The binder covers a largely hydrophobic surface made of the target's N-terminal loop, the strands that follow it and a strand near the C-terminus, with acidic side chains scattered across the patch. The target is a cyanophage baseplate Pam3 plug gp18 domain-containing protein from Salibacterium, possibly just one domain of it, and the binder is a nanobody.

Target sequence: MAYLPFFRDQVPFSYEIELAGATFELEYHYNSKHDYYTVDLRRNGEILAAGQKIVYGKPLFDDYVNEDFPEVTIVPRDPSGNNTEVNRETLGQTVFLMIEDGEGDA

Starting nanobody: EVQLQASGGGLVQPGGSLRLSCAASGIIFSKTTMSWYRQAPGKQREVVATIFRNGQPLYQDSVEGRFTISRDMAKNTVYLQMNSLKPEDTAVYFCNALDLRYGVNDYWGQGTQVTVSS

Modelled complex:
Amino acid sequence: MAYLPFFRDQVPFSYEIELAGATFELEYHYNSKHDYYTVDLRRNGEILAAGQKIVYGKPLFDDYVNEDFPEVTIVPRDPSGNNTEVNRETLGQTVFLMIEDGEGDA
Amino acid sequence: EVQLQASGGGLVQPGGSLRLSCAASGIIFSKTTMSWYRQAPGKQREVVATIFRNGQPLYQDSVEGRFTISRDMAKNTVYLQMNSLKPEDTAVYFCNALDLRYGVNDYWGQGTQVTVSS
């Protein structure tokens, strides 16, 4: 079971990663007023999505229908099923950015 | 076939140092994200340090300044230099390789026990 590494106390931080054969940059930020994290997605220096809120059970970038986006499913989930929120107490601790292989994952 | 072998654990006094090694075969370091994780008894496994494919390191806040992740591309080996060890660092340490170029390829080594005991 694979997930992206997340360093909650190092936010904001970014890294490059290959997803489905293409290189992307993920950049994470924290909104202290409302206790949530966001992610920006770049490809070749260009922003594809900015300020995308990381929401429990919602695949990252799932509102986009664009071939420039990574063909991979990344979903914030708690493998134990005990937590259903993404905030500074959970992300990277009990809730992880899970990478799901295959489109028909049900 | 990817194989990861972690070693270098042991018993050490508080304030001591250890160097963990993770020998990898079947992976291309310039295309792979390498991490060290640890799991203490009764706790979930947590990421300690990551070295991204471009050589950029990131650390859990509790180990930053004390631990250093590095790699030797010629030996296909990732290291974790652990200095100023504390009892709270006691755990089984695991190395991980993540390659997402073509599907989801998530590889784990066997753990190596680190015990920091006064």
């Amino acid at each position: 079971m694979a997930y992206l590494p997340f360093f909650r106390d190092q936010v904001p931080f970014s890294y490059e990663i290959e997803l489905a054969g293409a290189t992307f940059e993920l950049e994470y930020h924290y909104n202290s007023k409302h206790d949530y994290y966001t992610v920006d997605l770049r490809r070749n220096g260009e922003i594809l999505a900015a300020g995308q809120k990381i929401v429990y059970g919602k695949p990252l970038f799932d509102d986009y229908v664009n071939e420039d986006f990574p063909e991979v499913t990344i979903v914030p989930r708690d493998p134990s099923g005990n937590n259903t929120e993404v905030n500074r107490e959970t992300l990277g601790q009990t809730v992880f950015l899970m990478i799901e292989d295959g489109e028909g994952d049900a | 076939e990817v194989q990861l072998q972690a070693s270098g654990g042991g018993l050490v006094q508080p304030g001591g140092s250890l160097r963990l090694s993770c020998a990898a075969s079947g992976i291309i370091f310039s295309k792979t994200t390498m991490s060290w994780y640890r799991q203490a008894p009764g706790k979930q496994r947590e990421v300690v340090a990551t070295i991204f494919r471009n050589g950029q390191p990131l650390y859990q806040d509790s180990v930053e300044g004390r631990f250093t992740i590095s790699r030797d591309m010629a030996k296909n080996t990732v290291y974790l230099q652990m200095n100023s060890l504390k009892p709270e660092d006691t755990a089984v340490y695991f190395c991980n390789a993540l390659d997402l170029r073509y599907g989801v390829n998530d590889y784990w080594g066997q753990g190596t026990q680190v015990t920091v005991s006064s």

All structures here, and all verdicts on whether binding rises, falls or holds, come from computation rather than measurement. Residues are numbered sequentially along each chain, not by an antibody scheme, and belong to the binder unless marked as the target's. Each mutant is built on and compared with the incumbent, the best design so far.

## Mutant 1

Is the target predicted to be bound less tightly after L58T/Y59V?

Result: Yes, far less tightly. In the starting design, L58 of CDR2 rests on target F7 and F13, while Y59 grazes target F7 and Q10. The mutant has no reliable pose. Smaller, more polar threonine may cover the two rings poorly, though Y59V could also be responsible.

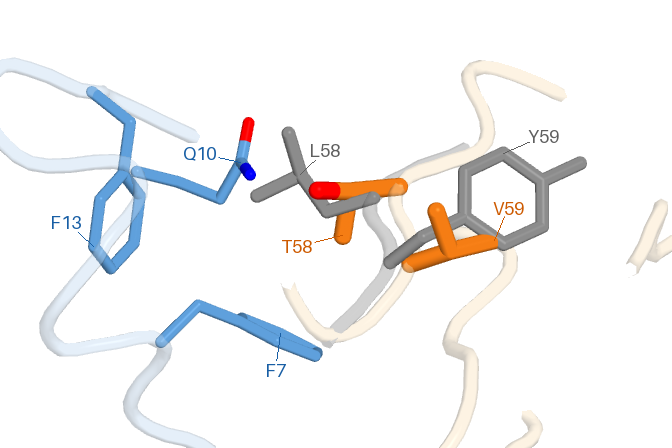
L58T/Y59V overlaid on the earlier pose near target F7, Q10 and F13, with old side chains gray, new ones orange and target residues blue. The close-ups each come from a single predicted structure, whose polar contacts are dashed; some don't hold up in repeat predictions, and the text doesn't count them.

## Mutant 2

Does T33Y/Y59W weaken predicted binding?

Result: Yes, it does. T33 in CDR1 only brushes target I17, whereas tyrosine lies against target E16 and I17 and hydrogen-bonds to the target backbone from E16 to E18. W59 meets target Q10, bonding to it through its own backbone, but E64 loses its hydrogen bond to that residue. The added contacts do not explain the decline.

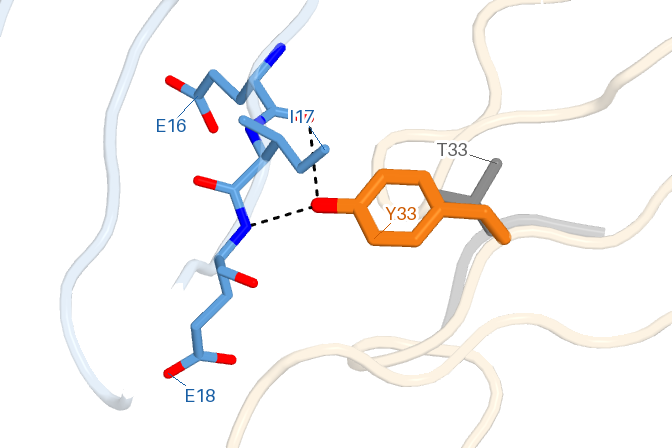
T33Y beside target E16, I17 and E18.

## Mutant 3

Is L100I/Y102F bad news for predicted binding?

Result: Yes, binding suffers badly. L100 in CDR3 nestles among target I17, L19 and I99, its backbone hydrogen-bonded to that of target A20, and Y102 skims target G21. The mutant cannot be placed confidently. Isoleucine branches nearer the backbone and may fit this cluster poorly, but its effect is not isolated.

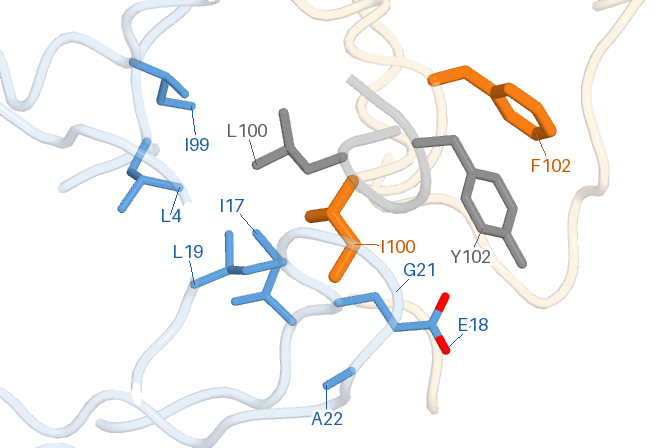
L100I/Y102F overlaid on the earlier pose near target I17, L19, G21 and I99.

## Mutant 4

Should we expect a looser hold on the target after F52L/L100V?

Result: Yes, a much looser one. F52 in CDR2 sits against target P5 and Y15, partners well suited to an aromatic ring. Leucine removes that ring, while valine shortens the reach of position 100 toward target I17, L19 and I99. No dependable pose emerges, and either change could be the cause.

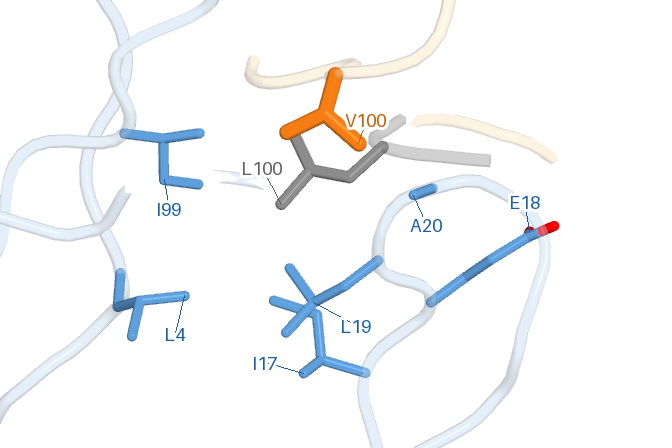
L100V near target I17, L19, A20 and I99.

## Mutant 5

Is T50L/Y59F predicted to weaken binding?

Result: Yes, severely. T50 in CDR2 touches target F7, which Y59 barely reaches. The mutant's placement is uncertain. Leucine might crowd the target ring, although the loss of the Y59 hydroxyl cannot be ruled out.

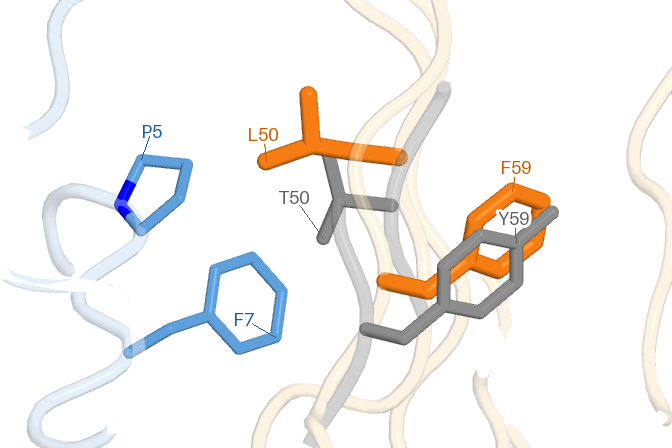
T50L/Y59F near target P5 and F7.

## Mutant 6

Does Q56N/L58Y spell trouble for modelled binding?

Result: Yes, serious trouble. Q56 in CDR2 hydrogen-bonds to the backbone of target S14, and L58 covers target F7 and F13. With no trustworthy pose, one can only infer that asparagine may be too short for the bond, or tyrosine too bulky beside the rings.

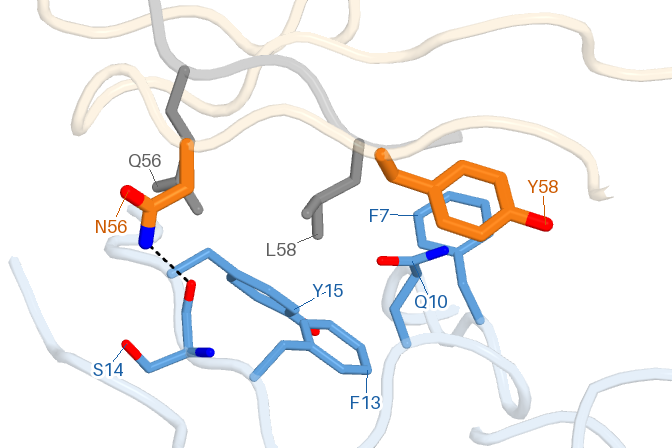
Q56N/L58Y near target F7, F13 and S14.

## Mutant 7

Will predicted binding be less tight after F52Y/L100N?

Result: Yes, far less tight. Tyrosine adds a hydroxyl to the ring lying on target P5 and Y15, and asparagine brings a polar amide to the site formed by target I17, L19 and I99. The complex is not confidently modelled. Burying either polar group without a partner could be costly.

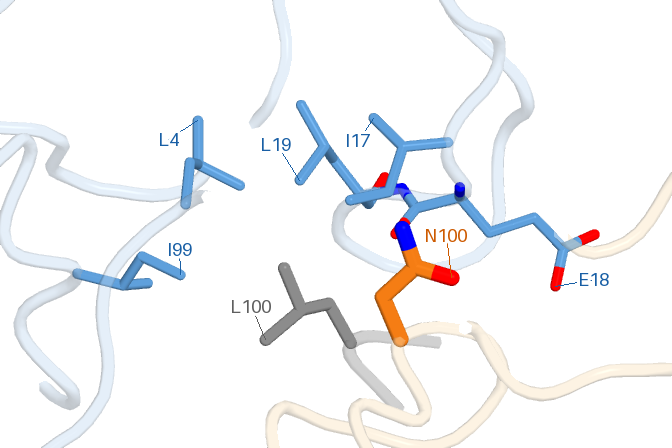
L100N overlaid on the earlier pose near target I17, L19 and I99.

## Mutant 8

Does T33V/D106S weaken computed binding?

Result: No, it strengthens it greatly, and this mutant becomes the incumbent. Valine swaps threonine's hydroxyl for a methyl and settles against target I17, previously only brushed. In CDR3, S106 keeps the aspartate's contact with target A2 and adds a hydrogen bond to the backbone of target M1.

Elsewhere, W108 also bonds to that backbone, Q44 reaches target T94 and Q56 meets target Y15, while R53 loses its hydrogen bond to target T23. A better hydrophobic match and one less negative charge facing an acidic target are both plausible reasons, and the two changes share the credit.

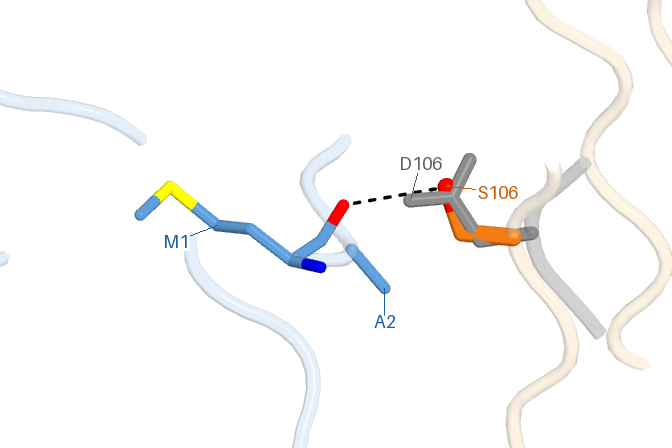
D106S beside target M1 and A2.

## Mutant 9

Is L58Y/L98D bad news for predicted binding?

Result: Yes, very bad news. L58 contacts target F7 and F13, and L98 in CDR3 leans on target I99. No convincing pose is found. A carboxylate is a poor partner for isoleucine, but tyrosine at 58 also appears in mutant 6, so aspartate may not be solely to blame.

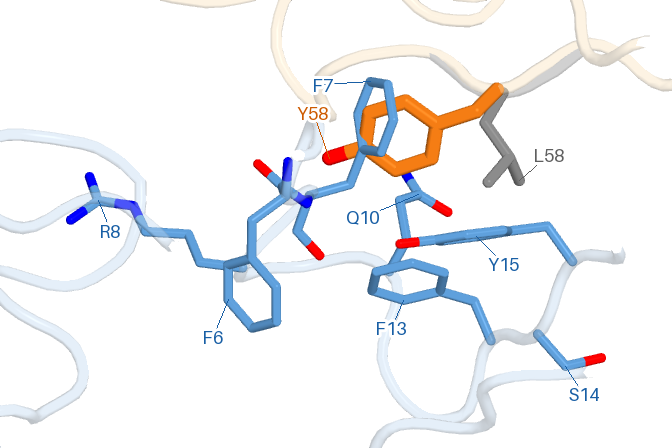
L58Y overlaid on the earlier pose near target F7, F13 and Y15.

## Mutant 10

Is the target expected to be held less tightly after F52Y/R101G?

Result: Yes, much less tightly. F52 lies on target P5 and Y15. R101 in CDR3 rests against target E18, and its backbone bonds to that of target G21. The mutant lacks a reliable pose. Glycine removes the side-chain contact and may loosen the loop, though the new hydroxyl at 52 is again a suspect.

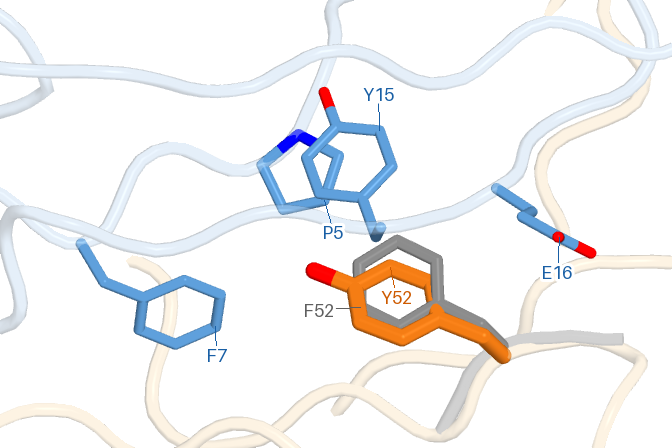
F52Y overlaid on the earlier pose near target P5, F7 and Y15.

## Mutant 11

Does F52L/S106V weaken modelled binding?

Result: Yes, sharply. Leucine takes away the ring facing target P5 and Y15, and valine lacks the hydroxyl that suits S106 to the backbone of target M1. Either loss could matter, and the pose is too uncertain to tell which.

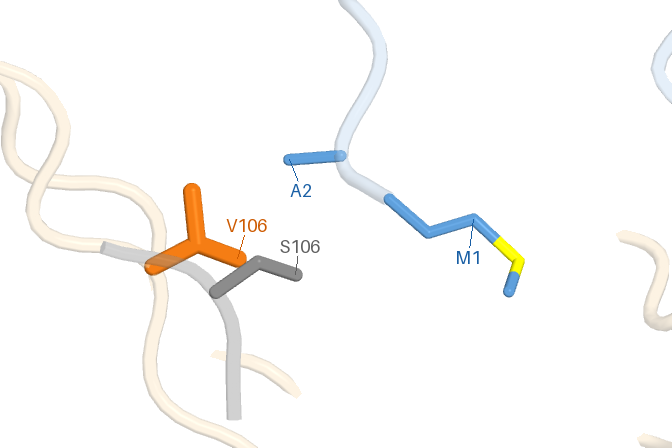
S106V beside target M1 and A2.

## Mutant 12

Is S35Y/Q56F a setback for predicted binding?

Result: Yes, a large one. S35 in CDR1 scarcely touches target P5, while Q56 bonds to the backbone of target S14 and contacts target Y15. The mutant cannot be positioned with confidence. Phenylalanine's side chain cannot make that bond, and tyrosine may need more room than serine leaves.

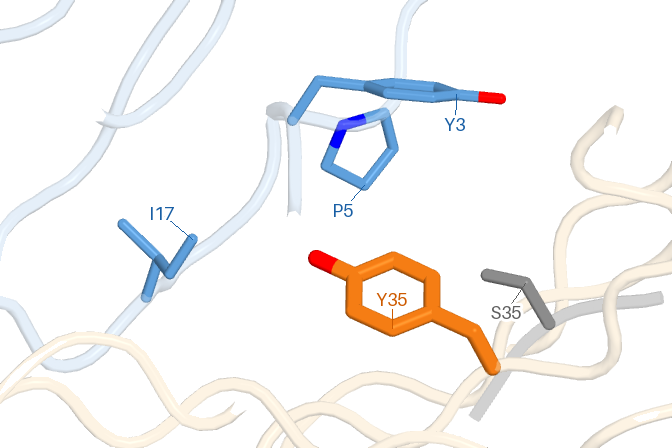
S35Y near target Y3, P5 and I17.

## Mutant 13

Will the target be bound less tightly, by prediction, after F29V/L58I?

Result: No, more tightly, and this mutant is the new incumbent. Position 29 in CDR1 has no lasting target contact before or after. I58 keeps leucine's contacts with target F7 and F13 and adds target Y15, while L98 gains target L4. Isoleucine may suit this aromatic patch, but F29V could act indirectly through loop shape.

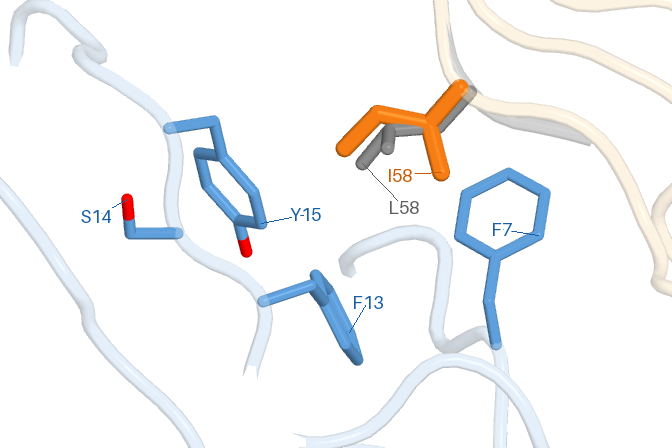
L58I among target F7, F13, S14 and Y15.

## Mutant 14

Does R53T/I58Y weaken predicted binding?

Result: Yes, greatly. The nanobody adopts a different pose. In the incumbent, R53 of CDR2 forms a salt bridge with target E18, whereas T53 touches target Y15. Y58 abandons target F7, F13 and Y15 for target D9 and Q10. This suggests that tyrosine fits the aromatic patch poorly, consistent with mutants 6 and 9, though it is never tested alone.

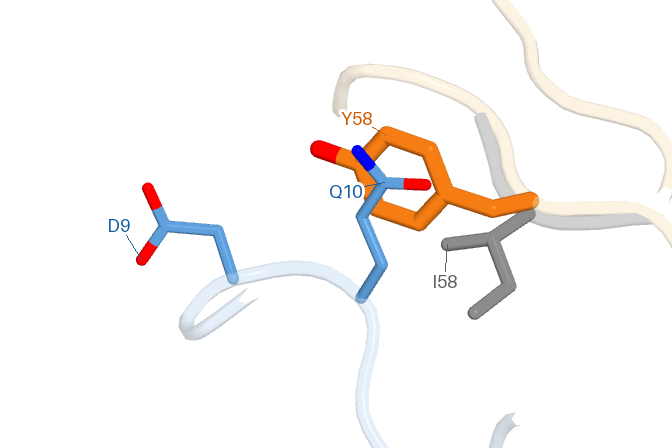
I58Y near target D9 and Q10, with the old binder overlaid on the new pose.

## Mutant 15

Is S35Y/F52Y bad news for computed binding?

Result: Yes, binding suffers heavily. S35 grazes target P5, and F52 lies against target P5 and Y15. No credible pose emerges. Enlarging both side chains may overfill the space around the proline.

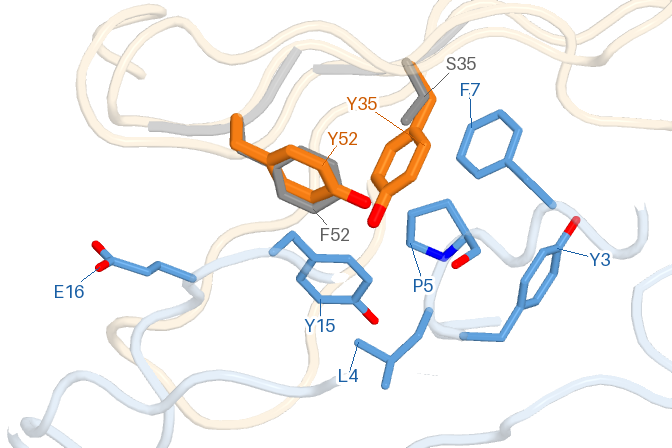
S35Y/F52Y overlaid on the earlier pose near target Y3, P5 and Y15.

## Mutant 16

Is the target predicted to be bound less tightly after R53E/I58L?

Result: No, about equally tightly, and the incumbent stays. E53 gives up the salt bridge but still touches target E18 and hydrogen-bonds to its backbone. L58 retains target F7, F13 and Y15, so the Y15 contact does not require isoleucine. The salt bridge appears dispensable, unless the two changes offset each other.

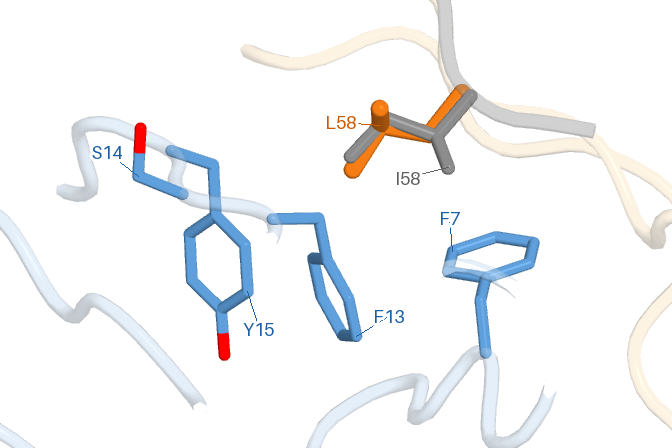
I58L among target F7, F13, S14 and Y15.

## What this target wants

The best design is mutant 13, which carries F29V/T33V/L58I/D106S. It has a confidently modelled interface and is predicted to bind far better than the start.

Final nanobody: EVQLQASGGGLVQPGGSLRLSCAASGIIVSKTVMSWYRQAPGKQREVVATIFRNGQPIYQDSVEGRFTISRDMAKNTVYLQMNSLKPEDTAVYFCNALDLRYGVNSYWGQGTQVTVSS

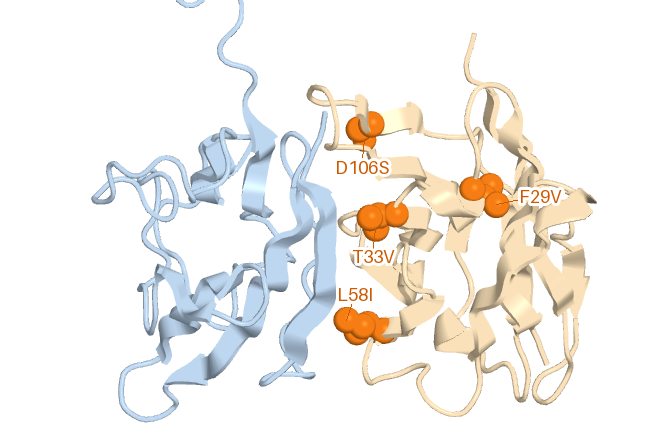
The final complex, with the target pale blue, the binder pale orange and side chains that differ from the start as orange spheres.

Every mutant pairs two changes, so single-position preferences are inferences. The predictions favor a hydrophobic core with closely matched shapes: phenylalanine at 52 on target P5 and Y15, isoleucine or leucine at 58 on target F7, F13 and Y15, and valine at 33 on target I17. In CDR3 they favor leucine at 98 against target L4 and I99, and leucine at 100 against target L19 and I99. Framework Y37 and W108 cover target Y3, while V47 and T50 meet target F7.

Around this core, the predictions favor hydrogen bonds to the target backbone: from glutamine at 56 to target S14, from serine at 106 to target M1, and from the main chain at 100 and 101 to target A20 and G21. Position 53 seems to accept either charge.

The changes to avoid are those found only in mutants with weaker predicted binding. These include tyrosine at 33, 35 or 58, leucine at 50, aspartate at 98, glycine at 101, valine at 106, and every tested replacement of F52, Q56, Y59 or L100, however conservative it looks.